# Shaping a minibinder for a ribonuclease P protein

The binder covered a patch of the target where exposed strands offer hydrophobic side chains and backbone, bordered by lysines and arginines on nearby loops and helices. The target was the ribonuclease P protein component from Magnetovibrio sp., possibly one domain of it. A 65-residue minibinder met this surface with its third helix and its tail.

Target sequence: MPTVQSNSVTITRLKRRSDFVSITRRGQKWATPGLVLQSHRRKGAETTSRDGIRVGFTVTKKVGNAVIRNRARRRLKAVAGDIIATHGQDLTDYVLIGRAGTLKRPYALLVSDLKTAMQRLNAYRA

Starting binder: ETPIEREVKRGKRMKLKDLSIEELESHIRKAKKILREDKTASQDGVDKLKNHIYMLEFAKELKEQ

Backbone model:
Amino acid sequence: MPTVQSNSVTITRLKRRSDFVSITRRGQKWATPGLVLQSHRRKGAETTSRDGIRVGFTVTKKVGNAVIRNRARRRLKAVAGDIIATHGQDLTDYVLIGRAGTLKRPYALLVSDLKTAMQRLNAYRA
Amino acid sequence: ETPIEREVKRGKRMKLKDLSIEELESHIRKAKKILREDKTASQDGVDKLKNHIYMLEFAKELKEQ
């Protein structure tokens, strides 16, 4: 994968439940028809020089069984990969939450939903 | 203060997890009516009320699973 020349920022996956709980408690949320975005900009004691952008994915059980939820998760990963690599802010945690409409919403509109939510949360790097 | 701005402010104080499905549905109907009828709000206010409605719908989804 080619390196982003203007900003060498590491993107890692959030996996620990404690991290998701912390972001829910400390972060801000914006809901769209296709997804809910949570974000938290890390400050002061929360930061390390090695922690760039962290991205996590959850999908509600309302979306369907495990097969359907995994499909929704893969869609959200694709959308995030297209957008957060270019427009993510350093030292920021993003959680994309799949909801009932995630699988039905056209891909281009999910992209628009994520961009809008990032802009609304002041978490969109131009 | 426009009706949209008032409803957005009220929504920030709601603890959505504590509301019943019936209460969530009532709030959704009220917010949608305000969104339709208030012609004076800024686009920022409109977007915030739409977001509040989506948050209410999401809260309802969580209670229904």
């Amino acid at each position: 994968m080619p390196t982003v020349q203007s900003n060498s920022v590491t993107i890692t996956r959030l996996k620990r439940r404690s991290d998701f709980v912390s972001i829910t408690r400390r972060g801000q949320k914006w809901a769209t028809p296709g997804l809910v975005l949570q974000s938290h900009r890390r400050k002061g004691a929360e930061t390390t020089s090695r922690d760039g952008i962290r991205v996590g994915f959850t999908v509600t059980k309302k979306v369907g069984n495990a097969v359907i939820r995994n499909r929704a998760r893969r869609r959200l990963k694709a959308v995030a990969g297209d957008i957060i690599a270019t427009h993510g802010q350093d030292l920021t945690d993003y959680v994309l939450i799949g909801r009932a409409g995630t699988l039905k919403r056209p891909y281009a509109l999910l992209v628009s939903d994520l961009k809008t939510a990032m802009q609304r949360l002041n978490a969109y790097r131009a | 203060e426009t009706p949209i701005e008032r409803e957005v402010k009220r929504g920030k104080r709601m603890k959505l997890k504590d509301l019943s499905i019936e209460e969530l549905e009532s709030h959704i109907r009220k917010a949608k009516k305000i969104l339709r009828e208030d012609k004076t709000a800024s686009q920022d206010g409109v977007d915030k009320l739409k977001n509040h409605i989506y948050m209410l719908e999401f809260a309802k989804e969580l209670k229904e699973q």

A script chose the mutations, and each step was made on the running best and compared with it. Every structure, and every gain, loss or tie in binding, was a computational estimate rather than a measurement.

## The strand face and the end of the helix

Step 1 changed the binder's F to M at position 58 and Q to A at position 65. F58 had rested against the target's V36, T60, I97 and R99, while Q65 had touched K61 and K62 and hydrogen-bonded to their backbone. The predicted direction for binding was steeply downward. The variant could not be placed reliably on the target. Losing either the ring or the tail's hydrogen bonds could have been responsible.

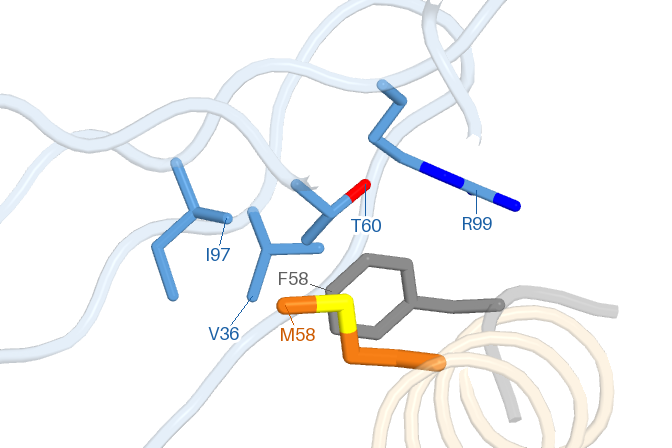
F to M at position 58 near the target's V36, T60, I97 and R99, with the old side chain gray, the new one orange and target residues blue. Each close-up shows one of several predicted models, with close polar atoms joined by dashes; the description keeps to bonds found in a majority of the models.

Step 2 changed E to D at position 57, which had grazed the target's R99, and Q to Y at position 65, beside the target's K61 and K62. Predicted binding under this pair was impaired. Again the placement was uncertain. Tyrosine may have been a poor substitute for an amide that bonded to backbone, but the shorter acid could also have contributed.

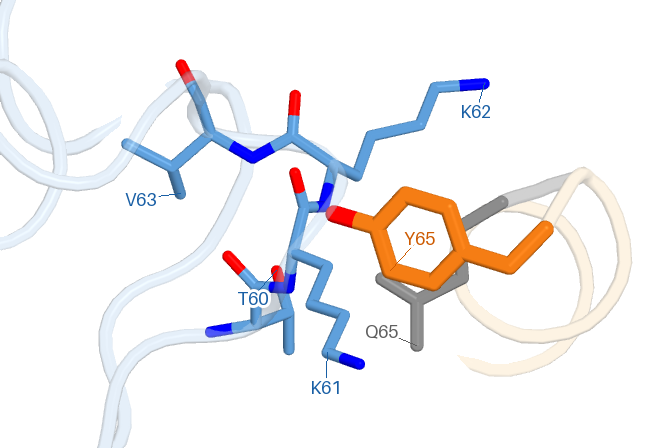
Q to Y at position 65, laid onto the earlier design's pose, near the target's T60, K61, K62 and V63.

Step 3 changed E to Q at position 64, where the glutamate had formed a salt bridge with the target's K62. With this mutation, modelled binding went down. Q64 only brushed K62, and the binder's E61 lost its hydrogen bond to the backbone of the target's A100. Since glutamine has nearly the shape of glutamate, the missing charge was the likely cause.

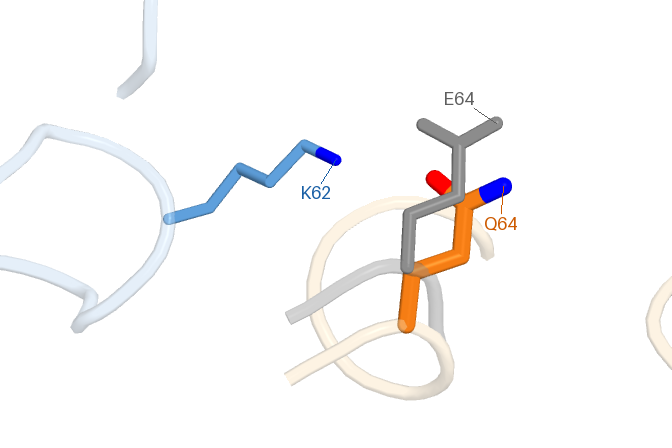
E to Q at position 64 beside the target's K62.

Step 4 changed E to I at position 57, at the fringe of the target's R99, and F to L at position 58, the ring lying over V36, T60 and I97. The pair was predicted to be very unfavorable for binding. No dependable complex emerged. Both variants lacking a ring at 58 had now fared badly, though each carried a second mutation.

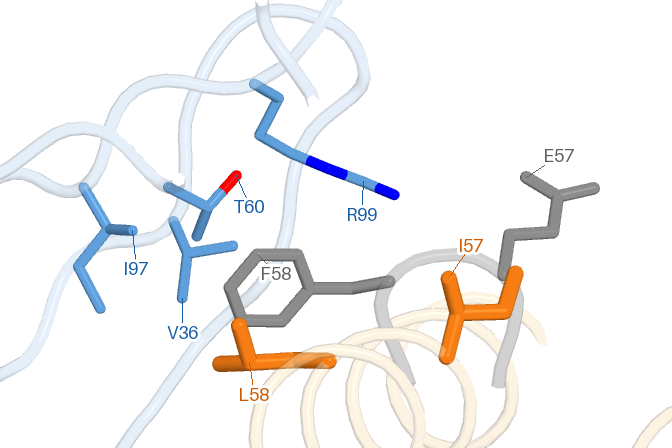
F to L at position 58 and E to I at position 57, with the target's V36, T60, I97 and R99.

Step 5 changed E to Q at position 57 alone, replacing the acid that had just reached the target's R99. Carrying it, the binder was expected to attach more firmly. Q57 hydrogen-bonded to R99. That arginine already had an acidic partner in the binder's E61, so a neutral amide may have suited it better than a second charge. This became the running best.

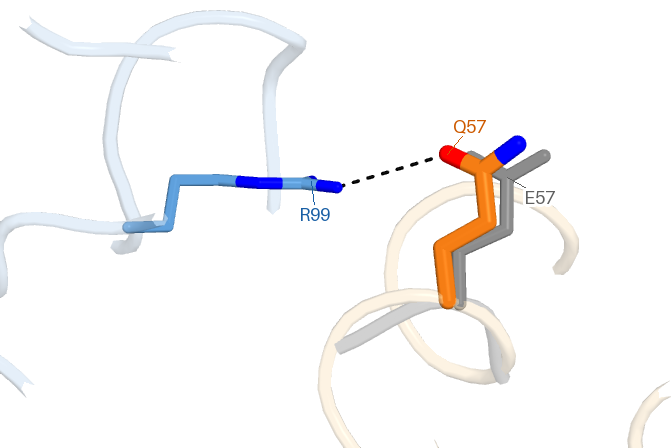
E to Q at position 57 beside the target's R99.

## Around the target's R120, W30 and A31

Step 6 changed D to E at position 47, where the aspartate had made a salt bridge with the target's R120. The computed trend in binding was upward. E47 made only glancing contact with W30 and R120, so the contacts did not explain the gain. It joined Q57 in the running best.

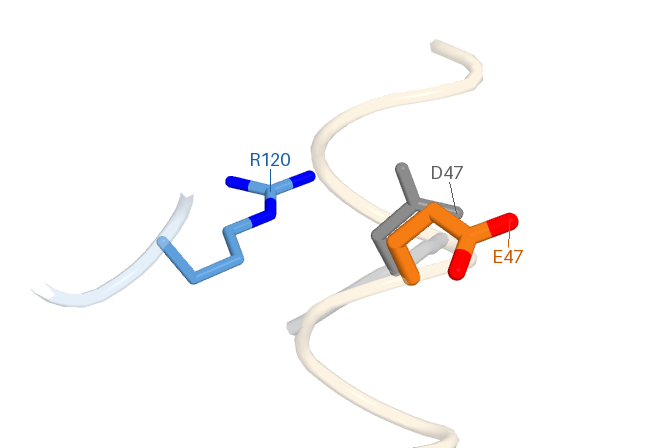
D to E at position 47 near the target's R120.

Step 7 changed N to S at position 51. The asparagine had leaned on the target's W30 and hydrogen-bonded to the backbone of A31. Binding was predicted to be weakened. Serine kept both interactions, and the binder's K48 gained contact with W30, leaving no clear reason for the decline.

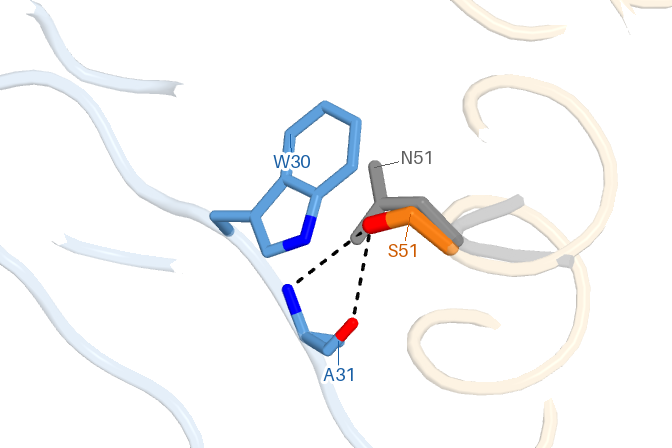
N to S at position 51 beside the target's W30 and A31.

Step 8 changed M to Q at position 55, which had lain against the target's K29 and A31. With this swap, predicted binding fell sharply. Glutamine touched the same residues, so the difference was probably chemical: a polar amide is costly to cover with nonpolar atoms, whereas methionine sheds water easily.

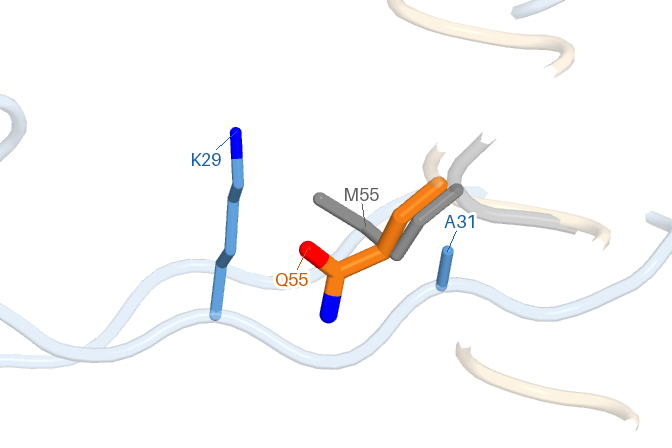
M to Q at position 55 against the target's K29 and A31.

## The target's R99 and K62

Step 9 changed Q to E at position 57, putting the original acid in place of the amide bonded to the target's R99. This was unfavorable for modelled binding. E57 now formed a salt bridge with R99, yet the comparison agreed with step 5. An added ion pair need not help, perhaps because of the cost of pulling water off the charges.

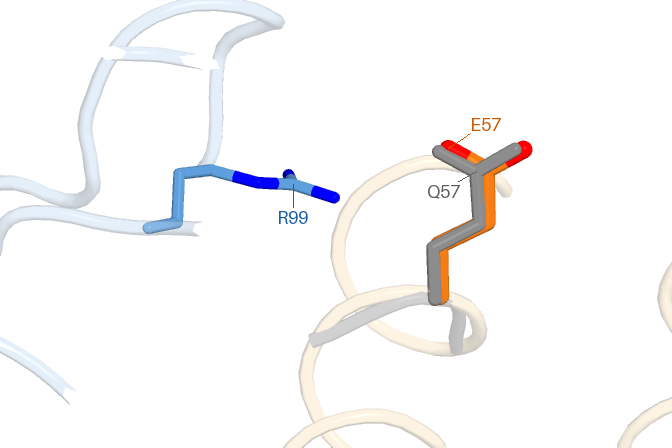
Q to E at position 57 beside the target's R99.

Step 10 changed E to M at position 64, the partner of the target's K62. The resulting binder was expected to hold much less firmly. Methionine hardly met K62, Q57 lost its hydrogen bond to R99, and E61 no longer rested on A100. The salt bridge appeared to help hold this whole end of the helix in place.

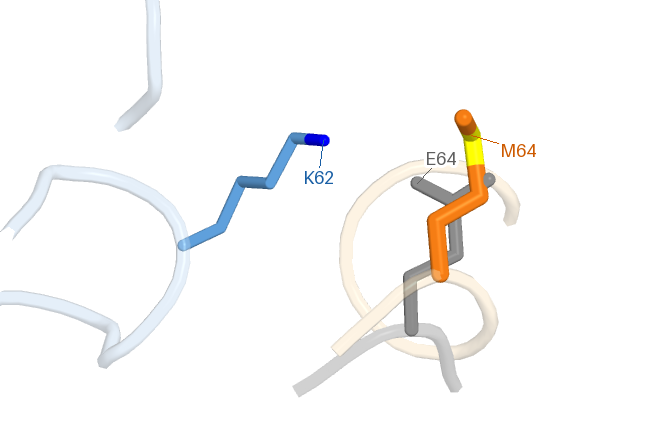
E to M at position 64 beside the target's K62.

Step 11 changed E to D at position 61. The glutamate had touched the target's K62 and A100, formed a salt bridge with R99 and hydrogen-bonded to the A100 backbone. Predicted binding headed far downward. D61 paired with K62 instead, giving up R99 and A100. Being one carbon shorter, it probably could not reach them, and in this design the new pairing did not compensate.

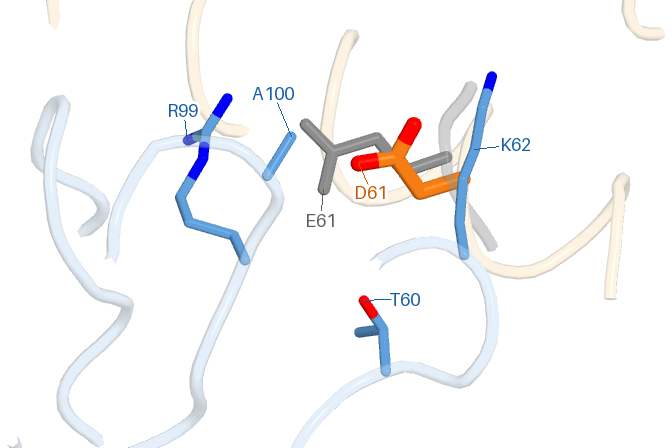
E to D at position 61 among the target's T60, K62, R99 and A100.

Step 12 changed Q to F at position 57, the amide hydrogen-bonded to the target's R99. Computed binding was severely impaired. The ring only skimmed R99, and E61 lost both its contact and its hydrogen bond with A100. A bulky side chain with no polar group seemed to disturb the neighboring network.

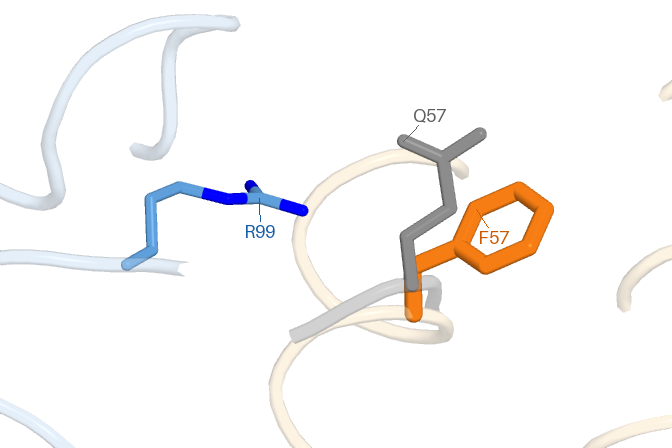
Q to F at position 57 beside the target's R99.

## Along the middle of the interface

Step 13 changed N to S at position 51, next to the target's W30 and A31, and F to Y at position 58, which in the running best touched V36, T60 and I97. With both mutations, predicted binding went up. Each position kept its contacts, and the binder's K48 and M55 both gained contact with W30. S51 alone had lost ground on this same background, which pointed to the tyrosine, either by itself or in concert with serine. No new hydrogen bond accounted for its effect. Both mutations entered the running best.

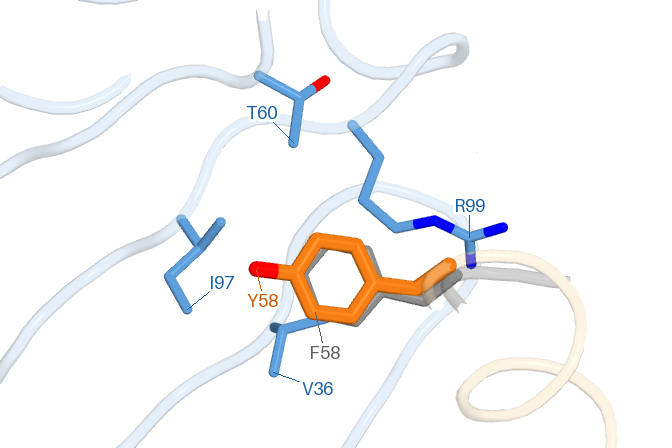
F to Y at position 58 with the target's V36, T60, I97 and R99.

Step 14 changed Y to H at position 58, the ring spanning the target's V36, T60 and I97. The mutation was modelled as unfavorable for binding. Histidine reached only V36. Elsewhere, M55 left W30, E61 came away from K62, and Q65 lost its hydrogen bond to the K61 backbone. The smaller, more polar ring probably covered too little of the patch.

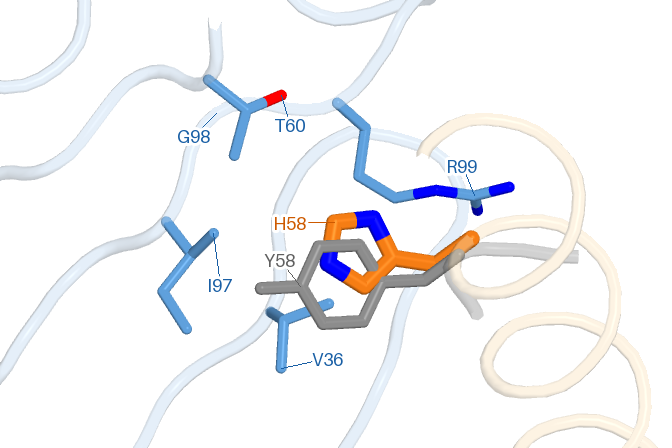
Y to H at position 58 with the target's V36, T60, I97, G98 and R99.

## Charged contacts on either flank

Step 15 changed E to D at position 61 on the new background, where the glutamate still engaged the target's K62, R99 and A100. The binder was expected to attach about as firmly as before. D61 again switched to a salt bridge with K62, while the binder's Y54 gained contact with R99 and its L62 left T60. The Y54 contact may have offset the losses, so the cost seen in step 11 depended on context. The running best kept E61.

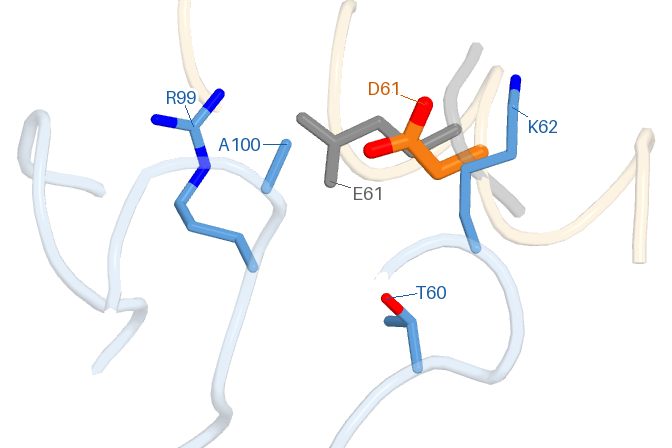
E to D at position 61 near the target's T60, K62, R99 and A100.

Step 16 changed E to P at position 47, which had lightly touched the target's W30 and R120. The prediction for binding pointed sharply downward. Proline actually made fuller contact with both, though M55 lost W30. Proline lacks the backbone hydrogen that a helix uses, so it may have strained the binding helix, and it also removed an acid near R120.

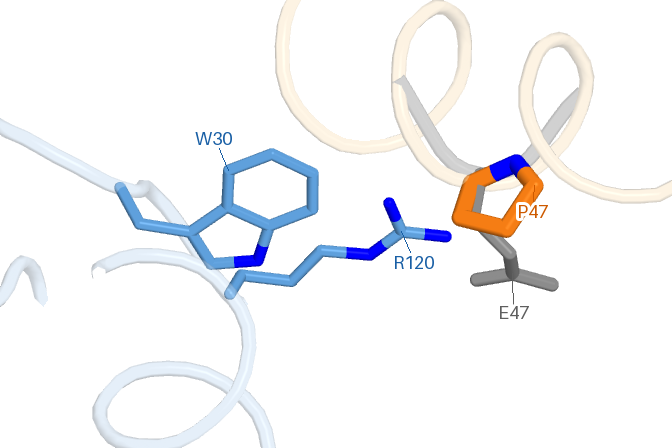
E to P at position 47 near the target's W30 and R120.

Step 17 changed E to M at position 64, still salt-bridged to the target's K62, this time alongside S51 and Y58. Predicted binding was greatly reduced. Methionine scarcely reached K62 and the binder shifted, with M55 losing W30 and E61 losing both interactions with A100. The need for a charge here seemed to hold across backgrounds.

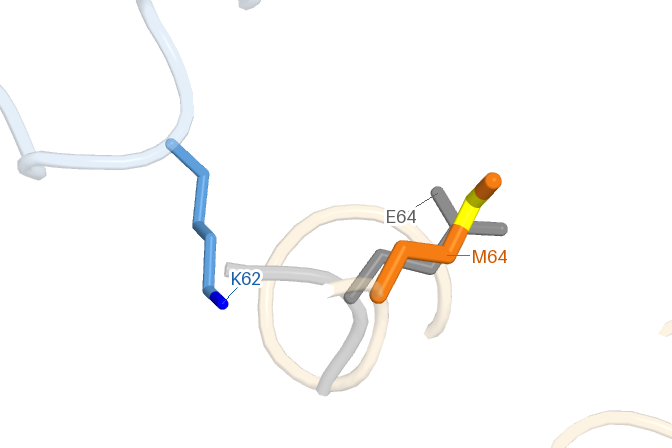
E to M at position 64 near the target's K62.

## The strand backbone at A31

Step 18 changed S to M at position 51, where serine had touched the target's W30 and hydrogen-bonded to the A31 backbone. With methionine there, computed binding dropped steeply. No trustworthy placement was found. A longer side chain without a hydrogen-bonding group plausibly crowded a spot that had accommodated both asparagine and serine.

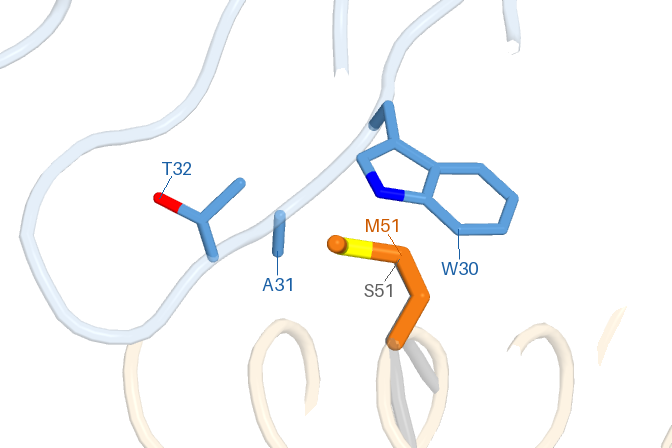
S to M at position 51, laid onto the earlier design's pose, near the target's W30, A31 and T32.

## What this target wants

The best design overall came from step 13. It carried D to E at position 47, N to S at position 51, E to Q at position 57 and F to Y at position 58. Its predicted binding was far better than the start's, with a confidently modelled interface.

Final binder: ETPIEREVKRGKRMKLKDLSIEELESHIRKAKKILREDKTASQDGVEKLKSHIYMLQYAKELKEQ

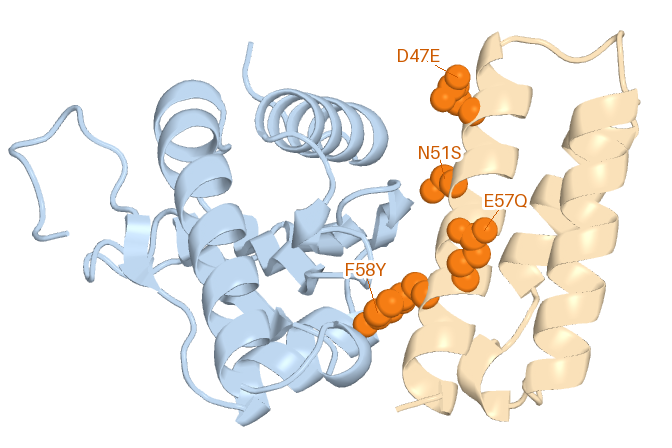
The whole final complex, with the target pale blue, the binder pale orange and side chains that differ from the start as orange spheres.

In the center, the predictions favored a large aromatic ring at binder position 58, over the target's V36, T60 and I97, and nonpolar methionine at 55, against K29, W30, A31 and V36. Position 51 suited a small polar residue bonding to the A31 backbone, with serine coming out ahead only together with Y58.

At the basic rim, they favored E64 for the target's K62 and E61 for R99 and A100, although aspartate at 61 was tolerated in one background. Glutamine was preferred at 57, even though its bond to R99 was not evident in the final complex, and glutamate at 47. The binder's D44 paired with the target's R120, Y54 covered A31 to P33, L62 touched T60, and Q65 bonded to the K61 and K62 backbone, but none of these was tested on its own.

The predictions argued against removing the charge at 64, putting histidine at 58 or a polar amide at 55, placing large hydrophobic residues at 51 or 57, and introducing proline into the binding helix.